Antibody Fv replacements against a bacterial XRE family transcriptional regulator

The target regulator, possibly one domain of it: MANHKKKAGWRRPVKEENVQIGERCRKAREVAGYTQEKLAETIGRGPQFVSDMERGKCGMSLSTFRSLCSVLSVSADYLLFGWTGGGSLPLSIDERISRLSESERVIVKQQLNLILRAFSLNSDNE

The starting Fv: VH: EVQLVESGGGLVQPGGSLRLSCAASGFTSRVAYMHWVRQAPGKGLEWVAEFIVLVERRYYADSVKGRFTISADTSKNTAYLQMNSLRAEDTAVYYCARDDDEADDEYRGYYFDYWGQGTLVTVSS VL: DIQMTQSPSSLSASVGDRVTITCRASQSTYSNVAWYQQKPGKAPKLLIYSDSNLQSGVPSRFSGSRSGTDFTLTISSLQPEDFATYYCQQDYYNVLTFGQGTKVEIK

This is the structural model for those sequences.
């Protein structure tokens, strides 16, 4: 007599934003060279979490989300909204810079600023 | 009333091709996880493929990789399984199934609470 | 891949008997198990989800439990309509795996 009805109570329908965020996390994981197992270990989550999350079957805590941004060197804007600054993967220049050490990051940003001034600024006799 | 109806089964020679369809009705969510599960005569259930409709992500069992392609047409609310290079061991009743429930730490796993009635594919010389 | 091994492969029991079917996963996955009933010529029907939760419309004589990598489906008092084949199923790393099935025959 049982019908194939959606269950009530403890289970909820999958949210569309979780599916979109999960797919972006999957793409970022592959670009960064992680297996699902290694990523789960690195962010301190259970072995099935990354698979479930990438398929949109679950959301994540803000703490887990922040860990993903850090470990995968991707912006929150990309994961949440798909904003890439250029419309695609691989990582943006800013995201690549964030993977560097603090001292390396400063040097790269200084050189980038000099280049941008050479093309954009008319500030003086330089 | 949620319904899944498969079609497209039939008799085919080894090496041939078939396309199965799974028409879905009674679903109100645009998010769908469509699956194919097969059952050889007198044998158990074997998962074949998953399609995450919203992002067009596909997963396959090793036994069918490179030969089968799962897809969907959202305007027709229909999933498909394109089966190429068919072999005798592909002979089975093919069911479509759907799961769109969340998982979490307490309720992990994938559960098929919607099944079609199946369509028979026979691969023989 | 996870392999799911069911035991017994078949059994015969009388109406009113307590029946226990076991499914063992080849490794620990932290994923939960579903149980399905299939009658001849019909599609499978979900009985138990997430190890122990009863699907809506399923009689309370069915129950599920877990101990490590061992998963158990129990029918507390077998009824004539319970003649069927039962399957366990688990998902692990984007691959879904069914047990080989247990056929229950009623004397």
């Amino acid at each position: 007599m049982a019908n194939h009805k959606k269950k009530a109570g403890w289970r909820r329908p999958v949210k569309e934003e979780n599916v979109q965020i999960g797919e972006r996390c999957r793409k970022a994981r592959e670009v960064a060279g992680y297996t699902q197992e290694k990523l789960a270990e690195t962010i301190g989550r259970g072995p099935q979490f990354v698979s479930d999350m990438e398929r949109g079957k679950c959301g994540m805590s803000l703490s887990t989300f922040r860990s993903l941004c850090s470990v995968l060197s991707v912006s929150a804007d990309y994961l949440l909204f798909g904003w890439t600054g250029g419309g695609s993967l691989p990582l943006s220049i800013d995201e690549r810079i964030s993977r560097l050490s603090e001292s390396e990051r400063v040097i790269v940003k200084q050189q980038l600023n000099l280049i941008l001034r050479a093309f954009s600024l008319n500030s003086d006799n330089e | 009333e949620v319904q899944l109806v498969e079609s497209g089964g039939g008799l085919v020679q080894p090496g041939g091709s078939l396309r199965l369809s799974c028409a879905a009705s009674g679903f109100t969510s645009r998010v769908a996880y469509m699956h194919w599960v097969r059952q050889a005569p007198g044998k158990g259930l074997e998962w074949v493929a998953e399609f995450i409709v919203l992002v067009e992500r596909r997963y396959y069992a090793d036994s069918v990789k490179g030969r089968f392609t799962i897809s969907a047409d959202t305007s027709k609310n229909t999933a498909y399984l394109q089966m190429n290079s068919l072999r005798a061991e592909d002979t089975a009743v093919y069911y479509c199934a759907r799961d769109d429930d969340e998982a979490d730490d307490e309720y992990r796993g994938y559960y098929f609470d919607y099944w079609g009635q199946g369509t028979l594919v026979t691969v023989s010389s | 891949d996870i392999q799911m091994t069911q035991s017994p492969s078949s059994l015969s029991a009388s109406v009113g008997d307590r029946v226990t079917i076991t499914c063992r996963a080849s490794q620990s996955t932290y994923s939960n198990v579903a149980w399905y009933q299939q009658k001849p010529g019909k599609a499978p029907k979900l009985l138990i989800y997430s190890d122990s939760n009863l699907q809506s419309g399923v009689p309370s004589r069915f129950s599920g439990s877990r101990s490590g990598t061992d998963f158990t489906l129990t029918i507390s008092s077998l009824q004539p309509e319970d003649f069927a084949t039962y399957y366990c199923q688990q998902d692990y790393y984007n691959v879904l795996t069914f047990g080989q099935g247990t056929k229950v025959e009623i004397k």

Binder residues carry H: or L: for the heavy or light chain, target residues have no prefix, and numbering is sequential along each chain. The structures and outcomes here all come from computation, with no affinity measured.

The site is mostly helical, with basic loops alongside. At its centre, R55 forms salt bridges with H:E50 and L:D91. The acidic CDR-H3 meets R11 and K57, CDR-H2 lies against E16, V19, Q20 and E23, and CDR-L3 reaches Q36, E37, Q48 and S51. Each mutant is made from, and compared with, the best design so far, called the working design.

1. The first mutant combines H:V31Q, H:Y110K and H:Y111V. The valine rests against V14 and E16, H:Y110 against R55 and K57, and H:Y111 against R11. Predicted binding is sharply reduced, and the starting design stays. No reliable pose emerges. A lysine beside R55 and K57 may be repelled, but the three effects cannot be separated.

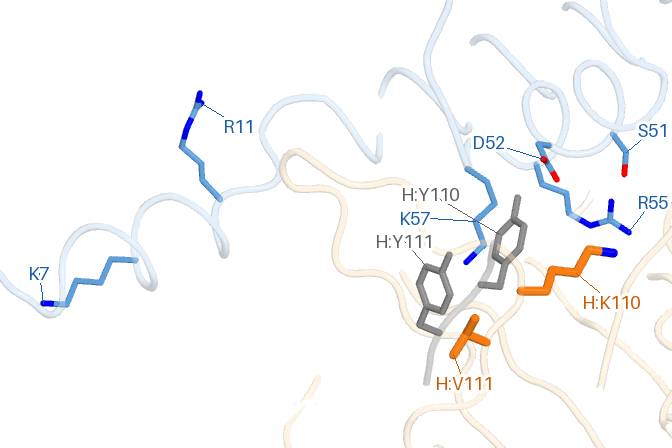
H:Y110K and H:Y111V near R11, D52, R55 and K57, with old side chains gray, new ones orange and target residues blue. Each close-up shows one of several predicted models, with close polar atoms joined by dashes; the description keeps to bonds found in a majority of the models.

2. H:D100K, H:Y110H and H:Y111D replace the same tyrosines and an aspartate whose backbone hydrogen-bonds to that of V14. The mutant scores about level and is not kept. In a shifted pose, the histidine still lies against R55, the other new residues only graze the target, and H:D101 takes over the V14 bond. Retaining a ring at H:110 may help the interface absorb the changes.

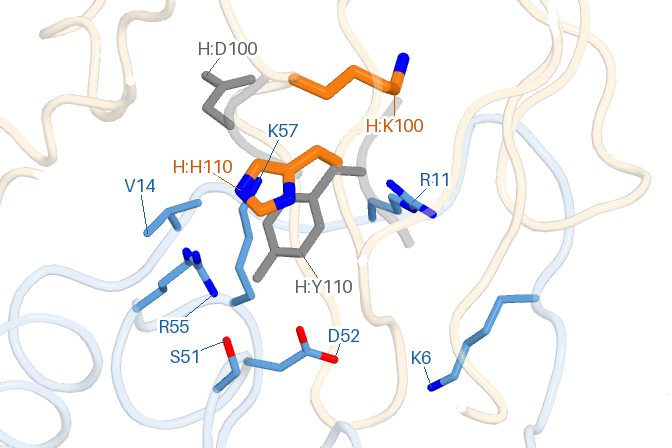
H:Y110H and H:D100K with R11, V14, R55 and K57.

3. H:Y114D replaces a tyrosine at the end of CDR-H3 that has no persistent target contact. The mutant is a better predicted binder and becomes the working design. The aspartate makes no lasting contact either, but the pose moves: H:Y107 gains packing and a hydrogen bond with D52, H:Y33 trades packing against V14 and R55 for K15, and H:D100 loses its V14 bond. The benefit seems indirect, perhaps through loop shape or added negative charge near the basic N-terminal segment.

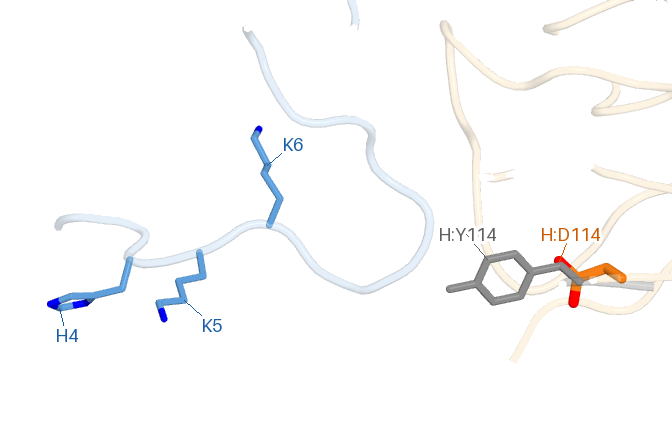
H:Y114D with target residues H4, K5 and K6.

4. H:R108L removes an arginine that touches Q48 in the starting design but now has no regular partner. The mutant scores far below the working design and is dropped. It cannot be placed on the target with confidence, and the contacts do not explain the loss.

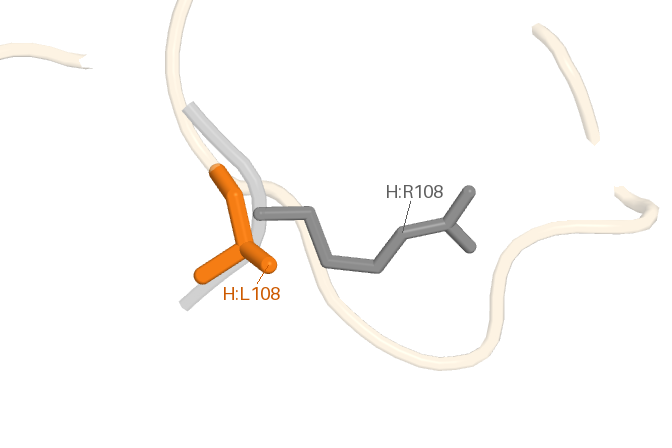
H:R108L, with no target residue near enough to draw.

5. H:M34Q, H:E102D and L:Y93L come together. Only the tyrosine consistently engages the target, lying against E37 and P47, hydrogen-bonding to the P47 backbone, and bonding to Q48 through its own backbone. Predicted binding is improved, and all three replacements are carried forward. Leucine keeps the packing and the Q48 bond while giving up the P47 bond, so an aliphatic side chain appears sufficient here. The gain could come from any of the three.

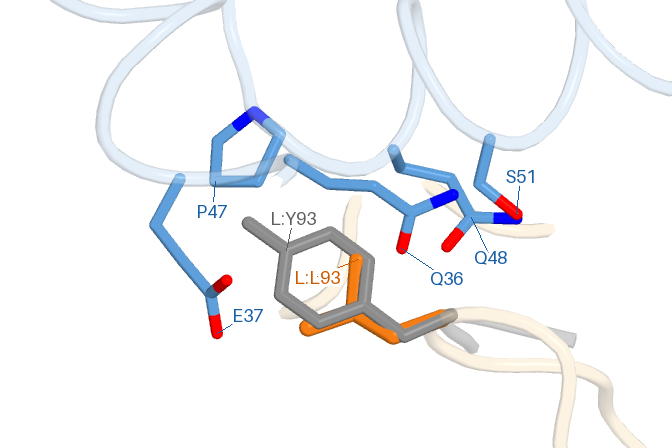
L:Y93L beside E37, P47 and Q48.

6. H:R108L is made again in the new working design, where the arginine still lacks a partner. Predicted binding is essentially unchanged, and the arginine stays. Leucine finds no partner either, and H:R30 loses its packing against E16. The contrast with mutant 4 suggests that this replacement's effect depends on the surrounding sequence.

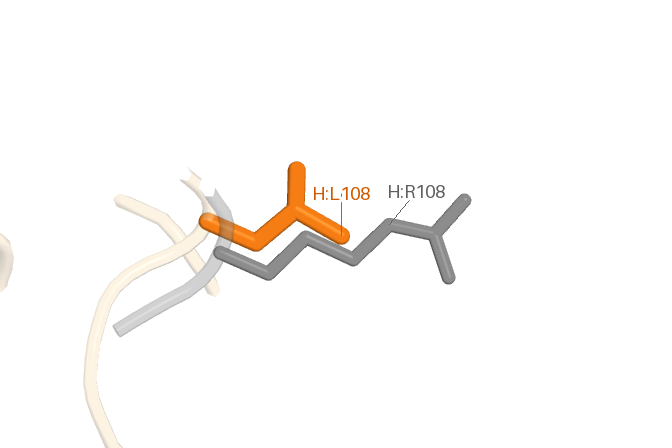
H:R108L, with no target residue within drawing range.

7. H:A103T and H:G109P now accompany H:R108L. The alanine grazes K15, and the glycine backbone hydrogen-bonds to K57. This mutant is inferior by the score and is set aside. In the altered pose, leucine gains packing and a backbone bond with K57, but proline only brushes that lysine, H:Y107 leaves it, and H:Y110 loses its bond to D52. Proline, rigid and lacking an amide hydrogen, is a plausible cause, though it is not tested alone.

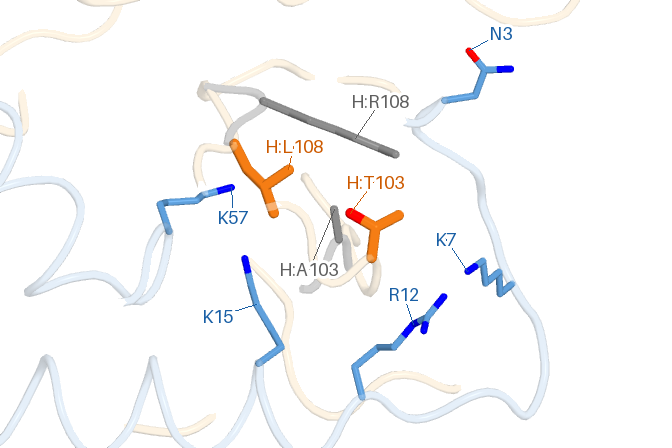
H:A103T and H:R108L near K7, K15 and K57, with the old binder overlaid on the new pose.

8. H:R30S, H:D99P and H:A103T replace, respectively, the salt-bridge partners of E16 and K57 and the alanine near K15. The mutant is expected to be a weaker binder and is not adopted. Both bridges disappear, threonine merely skims W10 and R12, and H:Y107 and H:Y110 lose their hydrogen bonds to D52 as the pose shifts. Exchanging an acid for proline may unsettle CDR-H3.

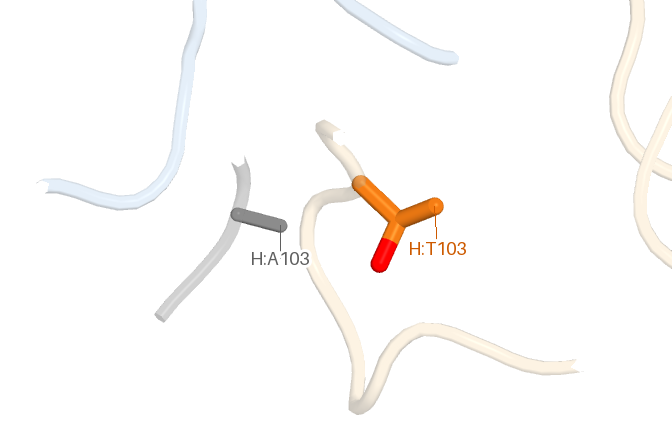
H:A103T, with the old binder overlaid on the new pose and no target residue close enough to show.

9. H:D101T changes an aspartate in only glancing contact with K15 and K57. The result is a poorer predicted binder, so the aspartate remains. Threonine settles against R11 and its backbone bonds to K57, while H:V31 and H:Y33 slide from K15 back to V14 and H:Y107 loses its D52 bond. This partly reverses the rearrangement in mutant 3, which may cost more than the new contacts return.

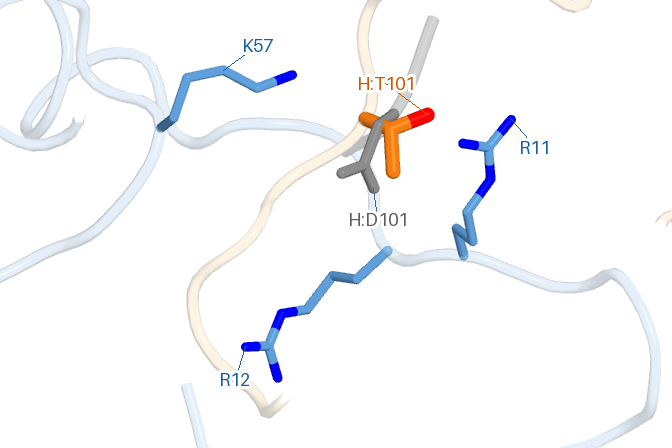
H:D101T with R11, R12 and K57, the old binder overlaid on the new pose.

10. H:R30S alone removes the arginine that lies against E16 and pairs with its charge. The mutant scores on a par with the working design, which stands. Serine hardly reaches E16, so this salt bridge looks dispensable, perhaps because water substitutes readily. That points to the other two replacements, or the combination, as the trouble in mutant 8.

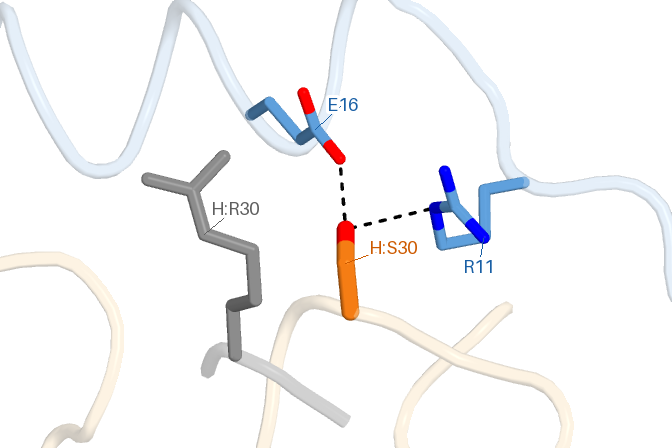
H:R30S with R11 and E16.

11. H:D100N neutralises an aspartate that no longer has a stable contact. Predicted binding is about the same, and the replacement is not retained. Asparagine is equally unengaged, suggesting that this particular CDR-H3 charge matters little.

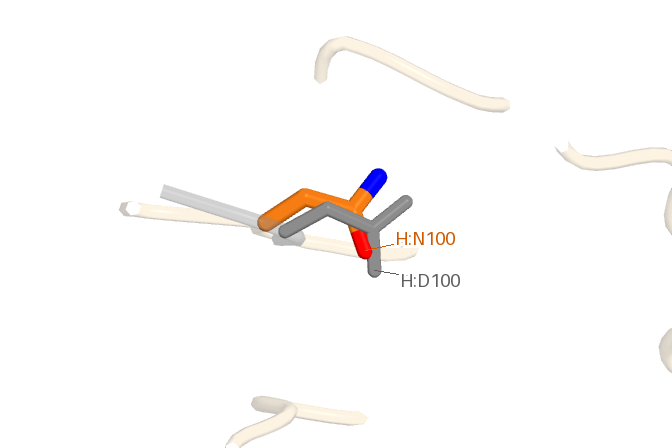
H:D100N, with no target residue close enough to appear.

12. L:N94G removes a side chain that hydrogen-bonds to Q36, S51 and R55 and also leans on R55. Predicted binding is reduced, and the asparagine is kept. Glycine preserves only the backbone bond to S51, the pose moves, and H:Y107 lets go of D52 and K57. The amide, able to both donate and accept hydrogen bonds, probably anchors this polar patch and helps position the heavy chain too.

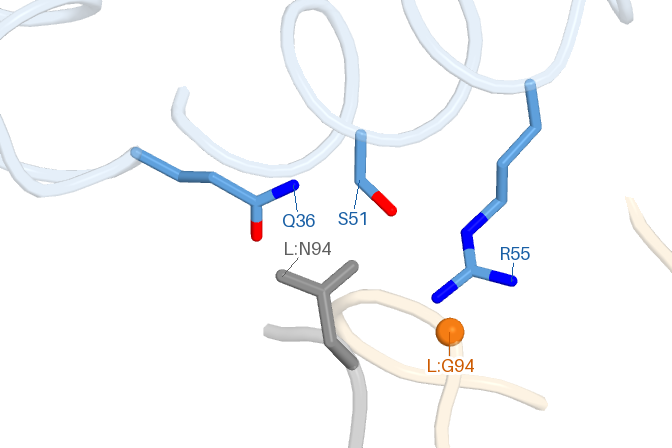
L:N94G with Q36, S51 and R55.

13. H:R30E, H:L54H and L:L93H alter the E16 salt bridge and two leucines, the heavy-chain one covering E16, V19 and Q20, the light-chain one E37 and P47. The mutant is far inferior by the score and is discarded. There is no trustworthy pose to inspect. An acid facing E16 and polar rings at V19 and P47 could each contribute.

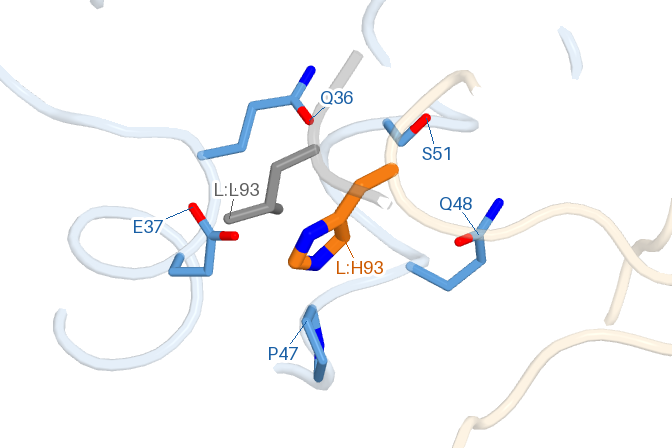
L:L93H beside E37, P47 and Q48.

14. H:R30Q, H:D105Y and H:Y110G replace the salt-bridge partners of E16 and K7, and a tyrosine that nestles among D52, R55 and K57, hydrogen-bonding to the first two. The mutant is expected to be a much weaker binder and goes no further. In the shifted pose, none of the new residues makes more than a fleeting contact, and H:Y107 and H:G109 lose their hold on K57. Since H:R30 seems dispensable, losing the central ring is the likelier cause, possibly together with the K7 bridge.

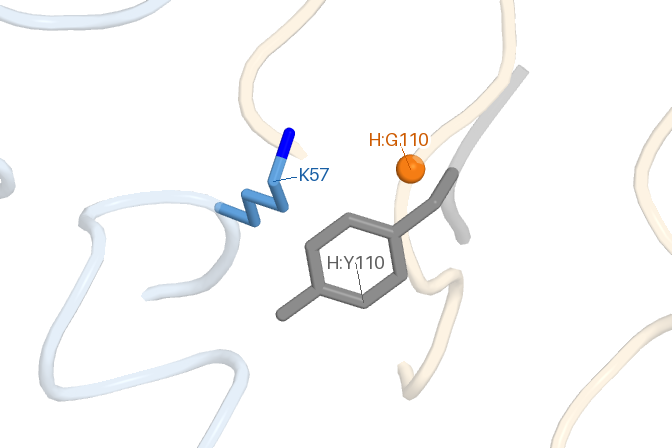
H:Y110G near K57, with the old binder overlaid on the new pose.

15. L:Y92W enlarges a ring that rests on Q48. The mutant scores about even, and the tyrosine stays. Tryptophan covers P47 as well as Q48, so there appears to be room here, but little reward for filling it.

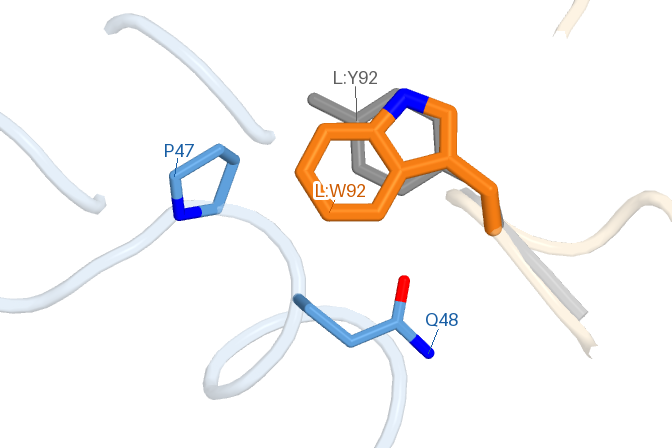
L:Y92W with P47 and Q48.

16. H:D99S, L:S31T and L:Y92F change the acid paired with K57 and two residues touching Q48. The mutant is a far poorer predicted binder and is rejected. Serine offers K57 a hydrogen bond in place of the salt bridge, threonine stays against Q48, and phenylalanine scarcely reaches it. The pose shifts, costing H:Y107 its D52 bond and K57 packing. As in mutant 8, the missing H:D99 charge is a suspect, though neither mutant isolates it.

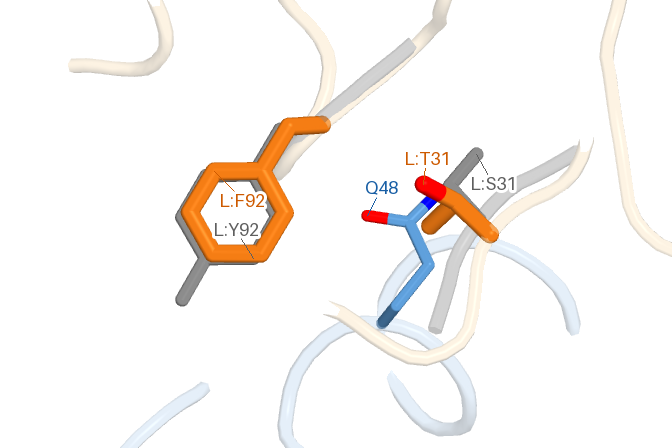
L:S31T and L:Y92F around Q48, with the old binder overlaid on the new pose.

17. H:R30N puts a short amide in place of the arginine paired with E16. Predicted binding is effectively unchanged, and the working design is retained. Asparagine hydrogen-bonds to E16, again suggesting that a positive charge is unnecessary here.

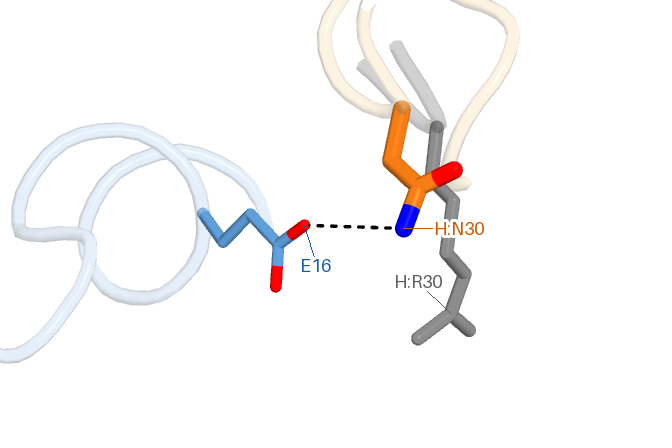
H:R30N beside E16.

The best design overall is mutant 5, carrying H:M34Q, H:E102D, H:Y114D and L:Y93L. It scores far above the start, and its interface is modelled with moderate confidence.

Its sequence: VH: EVQLVESGGGLVQPGGSLRLSCAASGFTSRVAYQHWVRQAPGKGLEWVAEFIVLVERRYYADSVKGRFTISADTSKNTAYLQMNSLRAEDTAVYYCARDDDDADDEYRGYYFDDWGQGTLVTVSS VL: DIQMTQSPSSLSASVGDRVTITCRASQSTYSNVAWYQQKPGKAPKLLIYSDSNLQSGVPSRFSGSRSGTDFTLTISSLQPEDFATYYCQQDYLNVLTFGQGTKVEIK

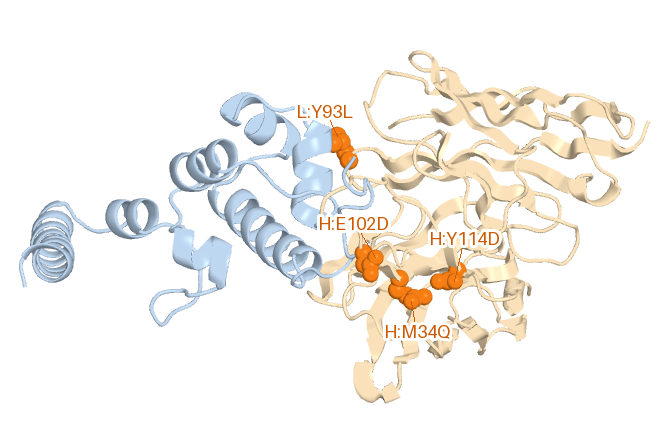
The final complex, with the target pale blue, the binder pale orange and side chains that differ from the start as orange spheres.

The predictions favor a binder that surrounds D52, R55 and K57. That means acids at H:50 and L:91 for R55 and at H:99 for K57, tyrosines at H:107 and H:110 to pack and hydrogen-bond to D52, and asparagine at L:94 linking Q36, S51 and R55. Of these, only L:N94 is tested alone; the rest are inferred from contacts or combined replacements. On the flanks, the favored design has aliphatic side chains at H:54 and H:55 over V19 and at L:93 over P47. Aspartate is preferred to tyrosine at H:114 and to threonine at H:101, despite little direct contact.

There is latitude for serine or asparagine at H:30, asparagine at H:100 and tryptophan at L:92. The predictions argue against stripping the L:94 side chain and, less certainly, against proline at H:99 or H:109, lysine or glycine at H:110, and histidines replacing the flanking leucines. Several poorer mutants lose a tyrosine hydrogen bond to D52, so new contacts are best sought without disturbing those bonds.